The starting design was a 123-residue nanobody (VHH) modelled against a histidine phosphatase family protein from Alphaproteobacteria, possibly a single domain of it. All structures and binding outcomes here were computed by structure prediction, and none was measured experimentally.

Target sequence: MALTLLRHTTPDVAPGICYGRTDLDVVDTFAEEAARVVVSLPRIDRIFSSPLMRCASLADFVGEQTGLSPIRDDRLIEMDFGRWEMQAWGDLPRHELDAWANDFLDARPHGGESVAELTARTRAAIS

Starting design: QVQLQESGGGLVQAGGSLRLSCTASGRGQGLPIMGWFRQAPGKDREFVAAISWSDGSTDNAGSVKGRFTISRDNAKNTVYLQMNSLKPEDTAVYYCAAAFRIETRSPNGYAYWGQGTQVTVSS

This is the structural model for those sequences.
Amino acid sequence: MALTLLRHTTPDVAPGICYGRTDLDVVDTFAEEAARVVVSLPRIDRIFSSPLMRCASLADFVGEQTGLSPIRDDRLIEMDFGRWEMQAWGDLPRHELDAWANDFLDARPHGGESVAELTARTRAAIS
Amino acid sequence: QVQLQESGGGLVQAGGSLRLSCTASGRGQGLPIMGWFRQAPGKDREFVAAISWSDGSTDNAGSVKGRFTISRDNAKNTVYLQMNSLKPEDTAVYYCAAAFRIETRSPNGYAYWGQGTQVTVSS
């Protein structure tokens, strides 16, 4: 079984803003970005996607081009960054950033999801 | 506890070269991007270059493309900025920065910053 991983296209948000579970839409260059993704794809048989708009939009575009119906899976949602969401990375409290850096897998200084929690649900989705 | 420390700045004549270094302590696995910014007096911080620790891929600003090269040494937790063919307009304080996301040239996307090192290019 071969697995191809695709990152969503450009979200409609200012550069440098932290986001994860926030349901951001895509910018108006989406179709051009998505077309470039499709050109580089190998042959695929199935599509799985996060339900978030930026991911689902790309999955639906690929599905239209390939004749496949994407399957939504909540376990693929990007990390929940809690209180950090929609703030500039450079504006985040230093002590919270340091707490995360010092215990990267398990810390949740933002109140959202740990890297370990994200990893576990993502791993379950692809096994 | 993440700390970034720049070195290698100084005075150099136009056409010369300098190599800046930035050593990251406490980086761990969570800071995949290192970058260089610069700030001339009276101007905003300007993106110069960035590199990914994992695959070594780079992004360079158009104003320095072909003259500056960013590189890394994972064993030393150090990134370098090799600056060749320096011009007086390259005079600035150069800052090392670290980010969790790989998609931004904006200073707003960088969570950690060094104190800066002065580069002065005389004509």

Residues are numbered sequentially along each chain, without an antibody numbering scheme. The binder sat on the target almost entirely through CDR3. Its Phe100 lay against the helical target residues Trp89, Leu97 and Trp100, and its Ala111 against Leu97. Binder Tyr112 rested on target Arg94, Leu97 and Asp98, hydrogen bonding to the last two, while framework Val2 made a backbone hydrogen bond to Arg94.

Binder Asn108 touched target Gly16 and Ala88 and paired its backbone with that of Trp89 and Gly90. Binder Arg101 formed a salt bridge with target Glu78 but also lay near the positive Arg7. On the target's loops, Arg7 paired with binder Glu103 and Pro15 met binder Ser106.

Each variant was made from the best design so far, called the reference, and compared with it.

## Variant 1: Tyr112Lys

With Tyr112Lys in CDR3, predicted affinity fell sharply, and the starting design stayed the reference. The tyrosine had covered target Arg94, Leu97 and Asp98, whereas the lysine variant could not be placed reliably. Lysine might in principle pair with Asp98, but it lacks a flat packing face and would bring positive charge near Arg94. Either could have contributed.

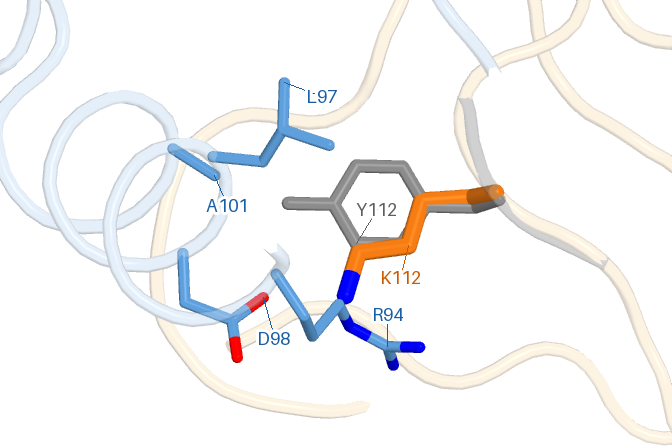
Tyr112Lys laid onto the earlier pose, with the old side chain in gray, the new in orange, and target Arg94, Leu97, Asp98 and Ala101 in blue. In every panel, a dashed line is a polar contact in that particular model; the text follows the consensus of the predictions, so the two can differ.

## Variant 2: Phe100Tyr/Tyr110Gln

The CDR3 pair Phe100Tyr/Tyr110Gln scored far below the reference and was dropped. Binder Phe100 had nestled against target Trp89, Leu97 and Trp100, while Tyr110 only grazed Trp89 and Gly90. No dependable pose emerged. A hydroxyl buried among hydrophobic side chains is a plausible cost, though the two mutations were not separated.

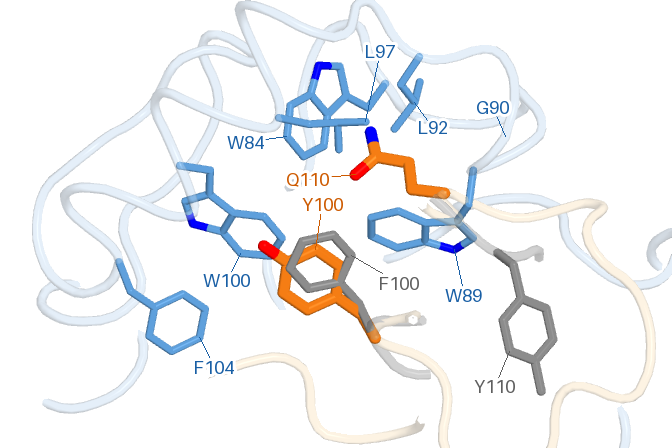
Phe100Tyr/Tyr110Gln laid onto the earlier pose, with target residues including Trp89, Gly90, Leu97 and Trp100.

## Variant 3: Arg101Tyr

Arg101Tyr in CDR3 left computed binding about level and was not kept. The arginine's salt bridge to target Glu78 and hydrogen bond to the Tyr19 backbone disappeared. The tyrosine still leaned on target Trp89, and it hydrogen bonded to Arg7, where like charges had been close before. Relief of that repulsion may have offset the lost bonds.

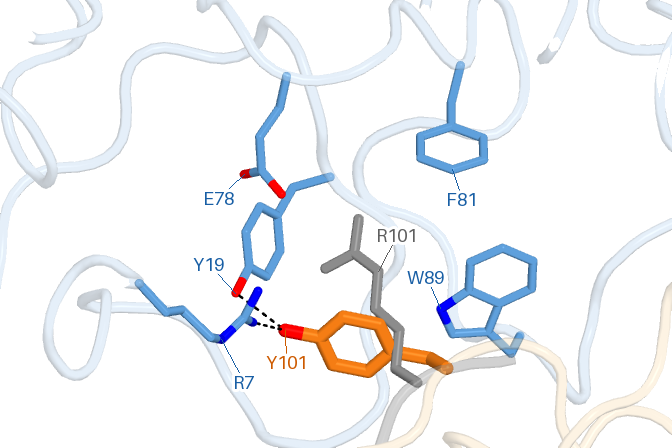
Arg101Tyr with target Arg7, Tyr19, Glu78, Phe81 and Trp89.

## Variant 4: Gly30Leu/Tyr112Leu

Gly30Leu/Tyr112Leu, spanning CDR1 and CDR3, was predicted to bind far worse and was discarded. Binder Gly30 had only brushed target Phe104, while Tyr112 had both packed and hydrogen bonded around Leu97 and Asp98. The variant's placement was too uncertain to read contacts from. Leucine may have been a poor substitute for the ring, or added bulk at position 30 may have interfered.

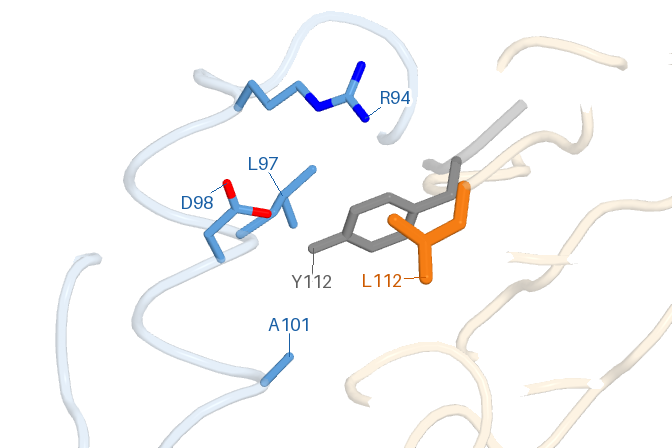
Tyr112Leu with target Arg94, Leu97, Asp98 and Ala101.

## Variant 5: Tyr112Phe

Tyr112Phe raised predicted affinity, and this variant became the reference. The ring kept its place against target Arg94, Leu97 and Asp98, while the hydrogen bonds went with the hydroxyl. The binder's N-terminus gained contacts with Asp98, through Gln1 packing and a Val2 backbone hydrogen bond. The hydroxyl's bonds perhaps did not repay the cost of taking it out of water, or its removal let the N-terminus settle closer.

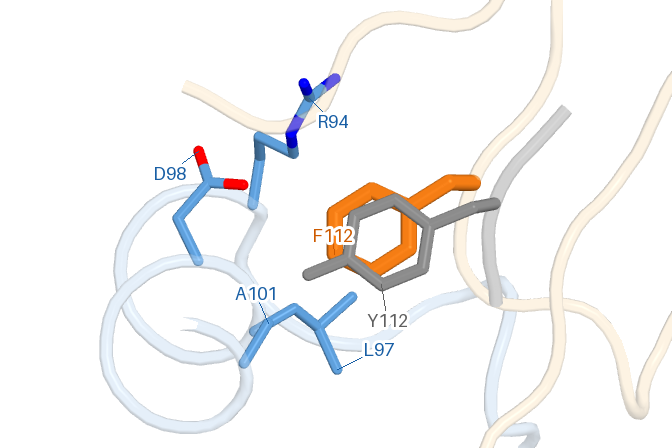
Tyr112Phe with target Arg94, Leu97, Asp98 and Ala101.

## Variant 6: Gln29Leu/Phe112Tyr

After Gln29Leu/Phe112Tyr, computed binding went down, so the reference stood. In CDR1, Gln29 had made glancing contact with target Ala101 and Leu105, and leucine found no lasting partner. The restored tyrosine again hydrogen bonded to target Leu97 and Asp98, and binder Arg27 reached Asn102. The decline fitted a preference for phenylalanine at 112, although the leucine may have shared in it.

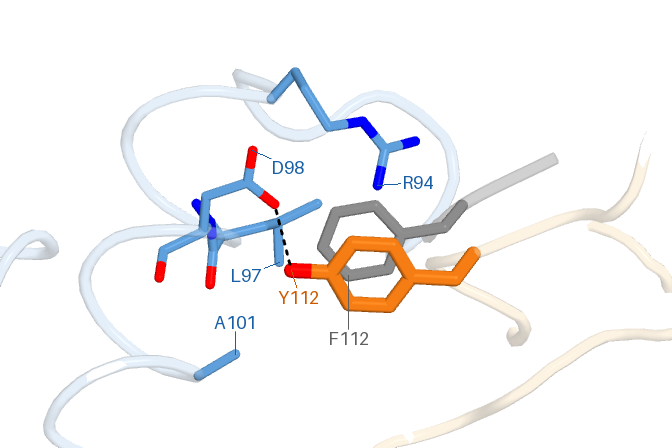
Phe112Tyr with target Arg94, Leu97, Asp98 and Ala101.

## Variant 7: Phe112Ala

Phe112Ala made predicted binding much weaker and was rejected. Without the ring that had spanned target Arg94, Leu97 and Asp98, the binder had no well-defined position. A methyl group cannot cover the same surface, and this single mutation suggested that packing there anchored the interface.

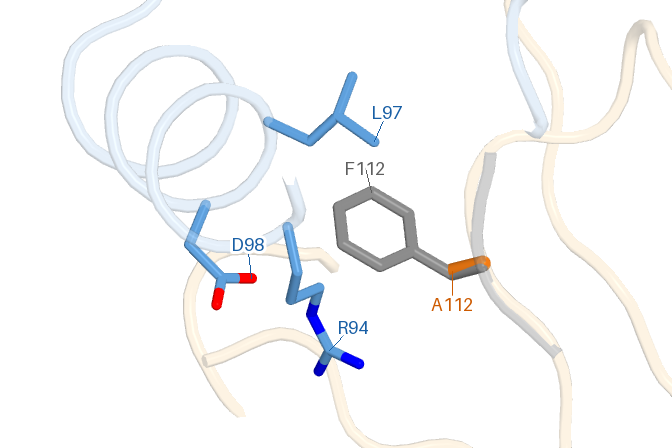
Phe112Ala laid onto the earlier pose, with target Arg94, Leu97 and Asp98.

## Variant 8: Gln29Phe/Phe100Tyr

Gln29Phe/Phe100Tyr scored far below the reference, which was retained. Binder Gln29 had been marginal, whereas Phe100 had pressed against target Trp89, Trp100 and Ala101. The variant gave no trustworthy complex. Both variants containing Phe100Tyr had now fared badly, which pointed to a hydroxyl being unwelcome in this hydrophobic patch, but neither tested it alone.

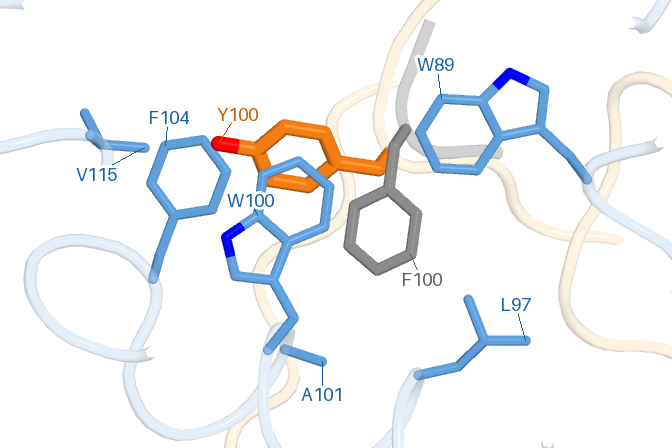
Phe100Tyr laid onto the earlier pose, with target Trp89, Leu97, Trp100, Ala101, Phe104 and Val115.

## Variant 9: Gln29Asp

With Gln29Asp in CDR1, predicted affinity was essentially unchanged, and the glutamine stayed. Its faint contact with target Ala101 and Leu105 gave way to an aspartate that held nothing consistently. The side chain apparently contributed little in this reference.

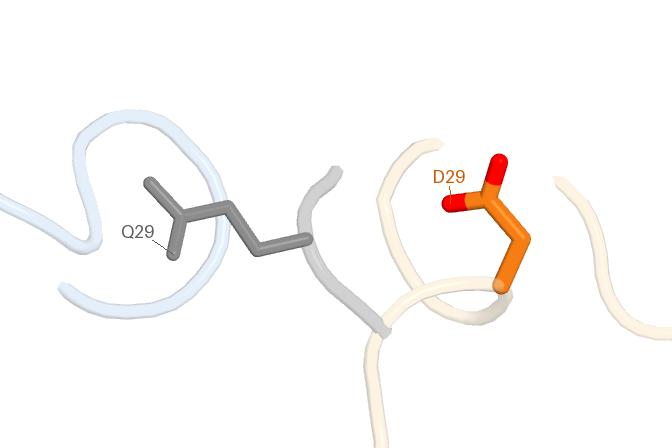
Gln29Asp, with the old binder laid onto the new pose and no target residue near enough to draw.

## Variant 10: Asn108Asp/Phe112Trp

Asn108Asp/Phe112Trp in CDR3 sent computed binding steeply down and was not adopted. Asp108 preserved the backbone pairing with target Trp89 and Gly90 but no longer touched Gly16 or Ala88. Trp112 left target Arg94, Leu97 and Asp98 for Ala101, and binder Val2 lost both its hydrogen bonds. New contacts from binder Arg101 and Ala111 did not compensate. The larger ring probably did not fit the phenylalanine's site, though the new negative charge may also have mattered.

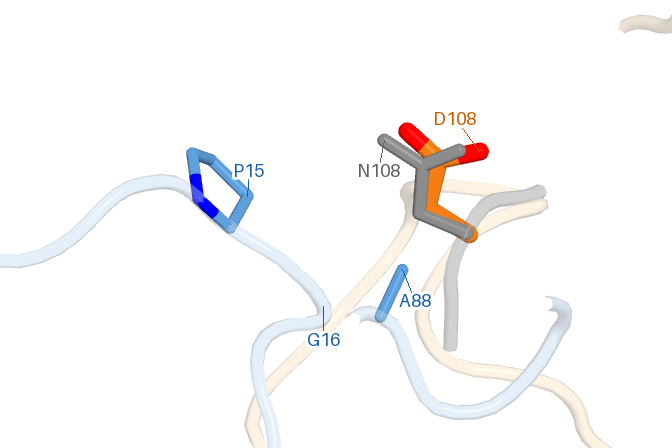
Asn108Asp with target Pro15, Gly16 and Ala88.

## Variant 11: Ile102Asp/Asn108Arg

The CDR3 variant Ile102Asp/Asn108Arg was predicted to bind better, and both mutations were carried forward. Arg108 gave up target Gly16, retained Ala88 and the backbone pairing, and added a salt bridge to Asp91. Binder position 102 had no persistent contact before or after. The new charge pair was the most visible explanation, but the gain could not be assigned to either mutation alone.

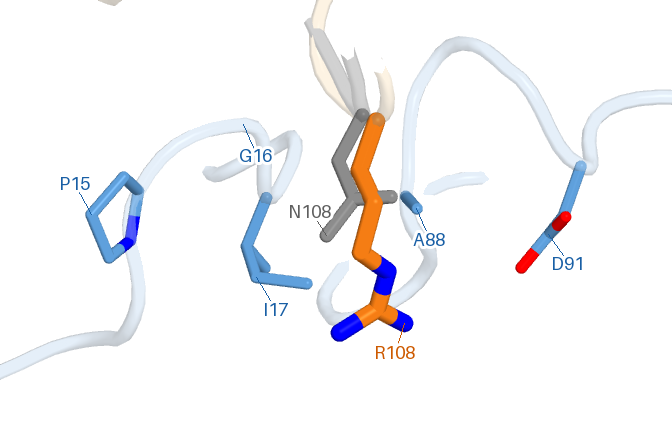
Asn108Arg with target Pro15, Gly16, Ile17, Ala88 and Asp91.

## Variant 12: Asp55Gly

Asp55Gly in CDR2 scored on a par with the reference and was left out. Neither residue engaged the target steadily, which probably explained why losing a charge and adding flexibility made so little difference.

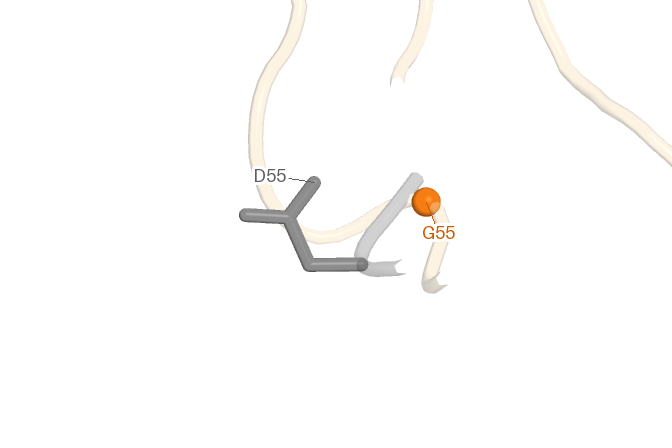
Asp55Gly, with no target residue near enough to draw.

## Variant 13: Pro32Ile

Pro32Ile in CDR1 gave stronger predicted binding and entered the reference. Neither side chain had a stable target contact. The one gain was elsewhere, as binder Phe112 recovered packing on target Asp98 that had lapsed in the preceding reference. Replacing a rigid proline may have let the binder's loops settle differently, but the contacts did not establish a cause.

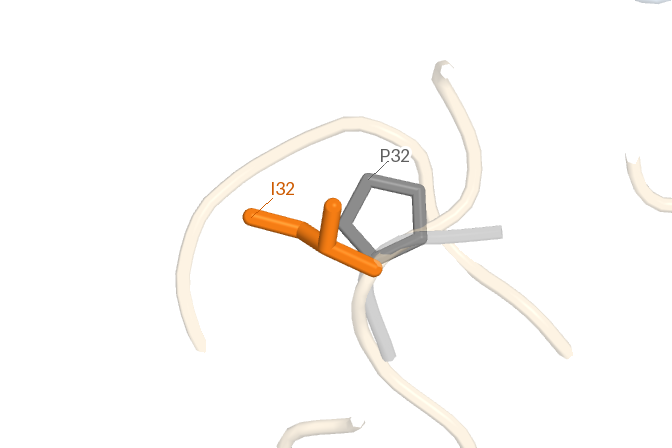
Pro32Ile, with no target residue close enough to show.

## Variant 14: Arg27Lys/Phe112Leu

With Arg27Lys/Phe112Leu, predicted affinity fell a long way, and the reference held. Arg27 in CDR1 had scarcely reached target Ala101, while Phe112 had covered Arg94, Leu97 and Asp98. No convincing pose was found. Because the CDR1 mutation conserved charge at a peripheral site, loss of the ring was the likelier cause, echoing the earlier leucine at 112.

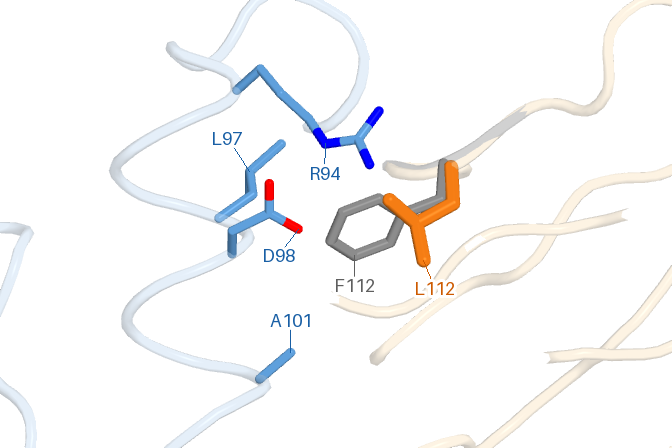
Phe112Leu laid onto the earlier pose, with target Arg94, Leu97, Asp98 and Ala101.

## Variant 15: Arg101Ser/Gly109Ala

For Arg101Ser/Gly109Ala in CDR3, computed binding went up, making this the new reference. Ser101 stayed against target Trp89, shedding both the arginine's bonds to Glu78 and Tyr19 and its like-charge encounter with Arg7. Ala109, like the glycine, only skimmed target Gly16 and Trp89. Removing the repulsion may have helped, yet tyrosine had removed it too without a gain. Serine's small size or a loop stiffened by alanine could have made the difference.

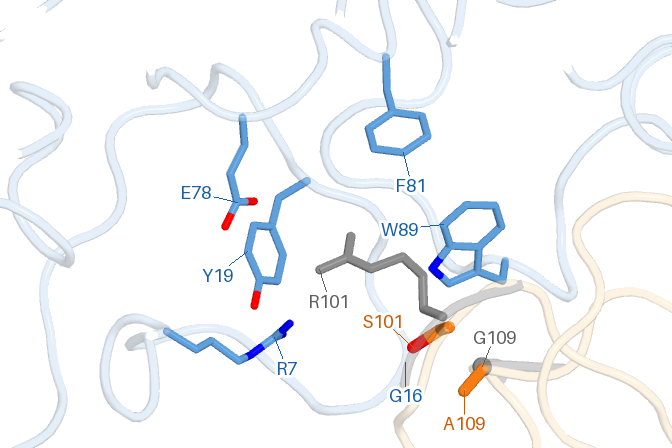
Arg101Ser/Gly109Ala with target Arg7, Gly16, Tyr19, Glu78, Phe81 and Trp89.

## Variant 16: Gly30Ser/Ala111Asn

Gly30Ser/Ala111Asn, in CDR1 and CDR3, was predicted to bind much worse and was set aside. Both new residues added contacts. Ser30 met target Phe104, and Asn111 kept Leu97 while touching Trp89 and hydrogen bonding to its backbone. However, binder Gln29, which by now engaged the target in the reference, lost its hydrogen bonds to the Ala101 and Phe104 backbones and its packing on Phe104. The local gains seemed to come at the price of displacing CDR1.

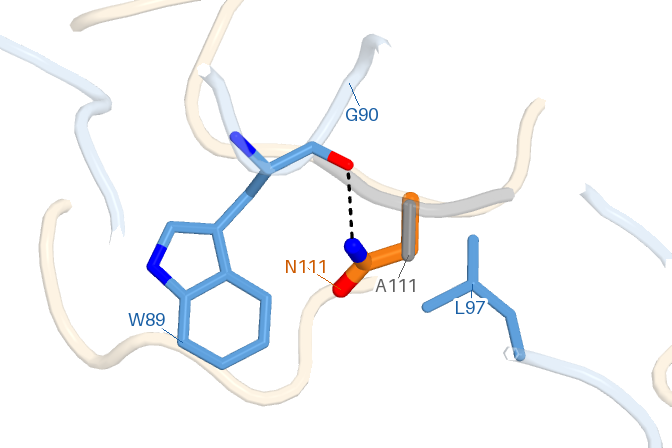
Ala111Asn with target Trp89, Gly90 and Leu97.

## Variant 17: Gly30Val/Ser101Thr

Gly30Val/Ser101Thr scored below the reference and was not kept. Thr101 touched target Trp89 as serine had, and Val30 gained packing on Ala101 and Phe104. Binder Gln29 again lost both hydrogen bonds, and Phe112 lost target Asp98. Two different side chains at position 30 had now coincided with disruption next door, suggesting that glycine allowed the close approach of CDR1.

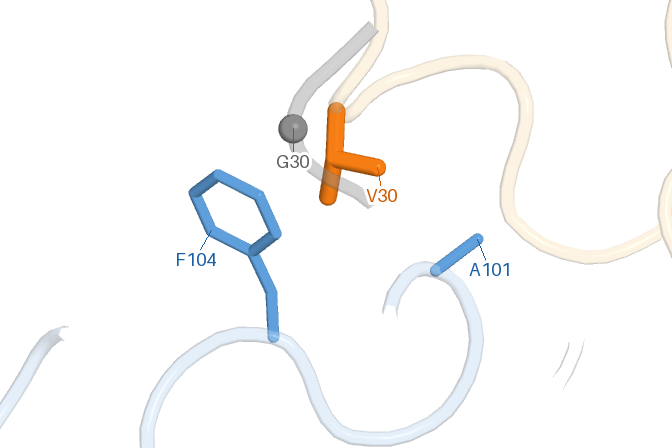
Gly30Val with target Ala101 and Phe104.

## Variant 18: Arg27Leu/Phe112Met

With Arg27Leu/Phe112Met, predicted binding was far weaker, leaving the reference in place. Leu27 lost the arginine's contact with target Asn102, and Met112 reached Arg94 and Leu97 but not Asp98. The two hydrogen bonds of binder Gln29 also vanished, as did the contact of binder Phe100 with target Ala101. A flexible methionine may have braced the interface less well than a ring, although either mutation could have loosened CDR1.

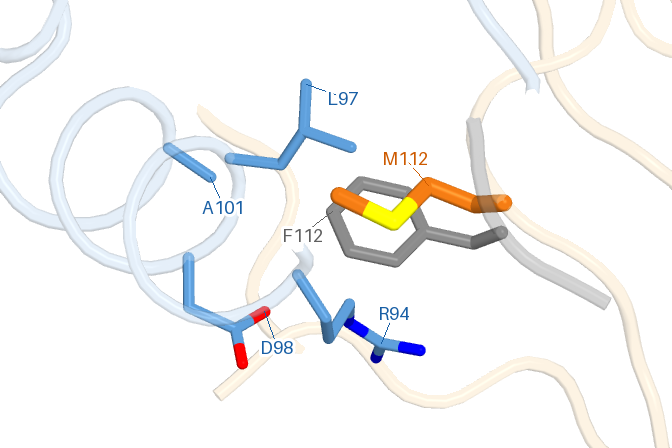
Phe112Met with target Arg94, Leu97, Asp98 and Ala101.

## The resulting design

The best design was variant 15, carrying Pro32Ile/Arg101Ser/Ile102Asp/Asn108Arg/Gly109Ala/Tyr112Phe. It was predicted to bind far better than the start, with a confidently modelled interface.

Final sequence: QVQLQESGGGLVQAGGSLRLSCTASGRGQGLIIMGWFRQAPGKDREFVAAISWSDGSTDNAGSVKGRFTISRDNAKNTVYLQMNSLKPEDTAVYYCAAAFSDETRSPRAYAFWGQGTQVTVSS

Some contacts had shifted since the mutations first entered. Binder Asp102 now formed the salt bridge with target Arg7, while Glu103 lay on Pro15 and hydrogen bonded to the Gly16 backbone. The bridge between binder Arg108 and target Asp91 was no longer present.

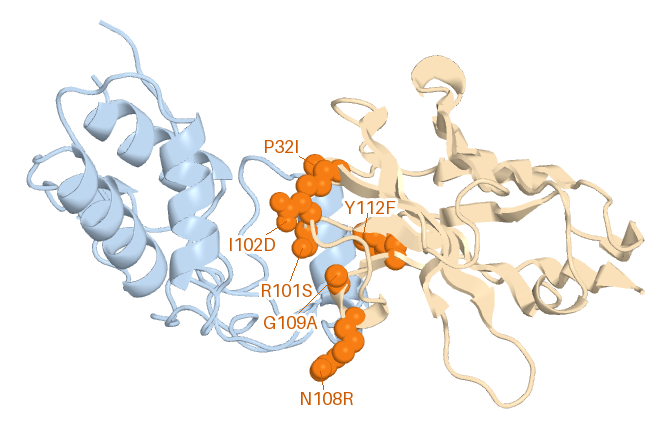
The final complex, with the target in pale blue, the binder in pale orange and side chains that differ from the start as orange spheres.

## What this target wants

The predictions favored two phenylalanines in CDR3 as the core of the interface. Binder Phe100 filled the hydrophobic patch of target Trp89, Leu97, Trp100, Ala101 and Phe104, and binder Phe112 lay across Arg94, Leu97 and Asp98. The evidence was firmest at 112, where single mutations placed phenylalanine above tyrosine, and lysine and alanine far below.

Around that core, they favored backbone hydrogen bonds from binder position 108 to target Trp89 and Gly90, from Gln29 to Ala101, and from Val2 to Arg94 and Asp98. The best design had small residues at binder positions 30, 101, 109 and 111, an acid at 102 facing target Arg7, and arginine at 108, although support for these came from paired mutations. Isoleucine at 32 improved predicted binding on its own without a steady contact.

The predictions argued against nonaromatic residues at 112 and, less directly, against tryptophan there, tyrosine at 100 and any replacement of Gly30. They also disfavored gaining local contacts at the expense of the backbone hydrogen bonds that seated CDR1 and the N-terminus.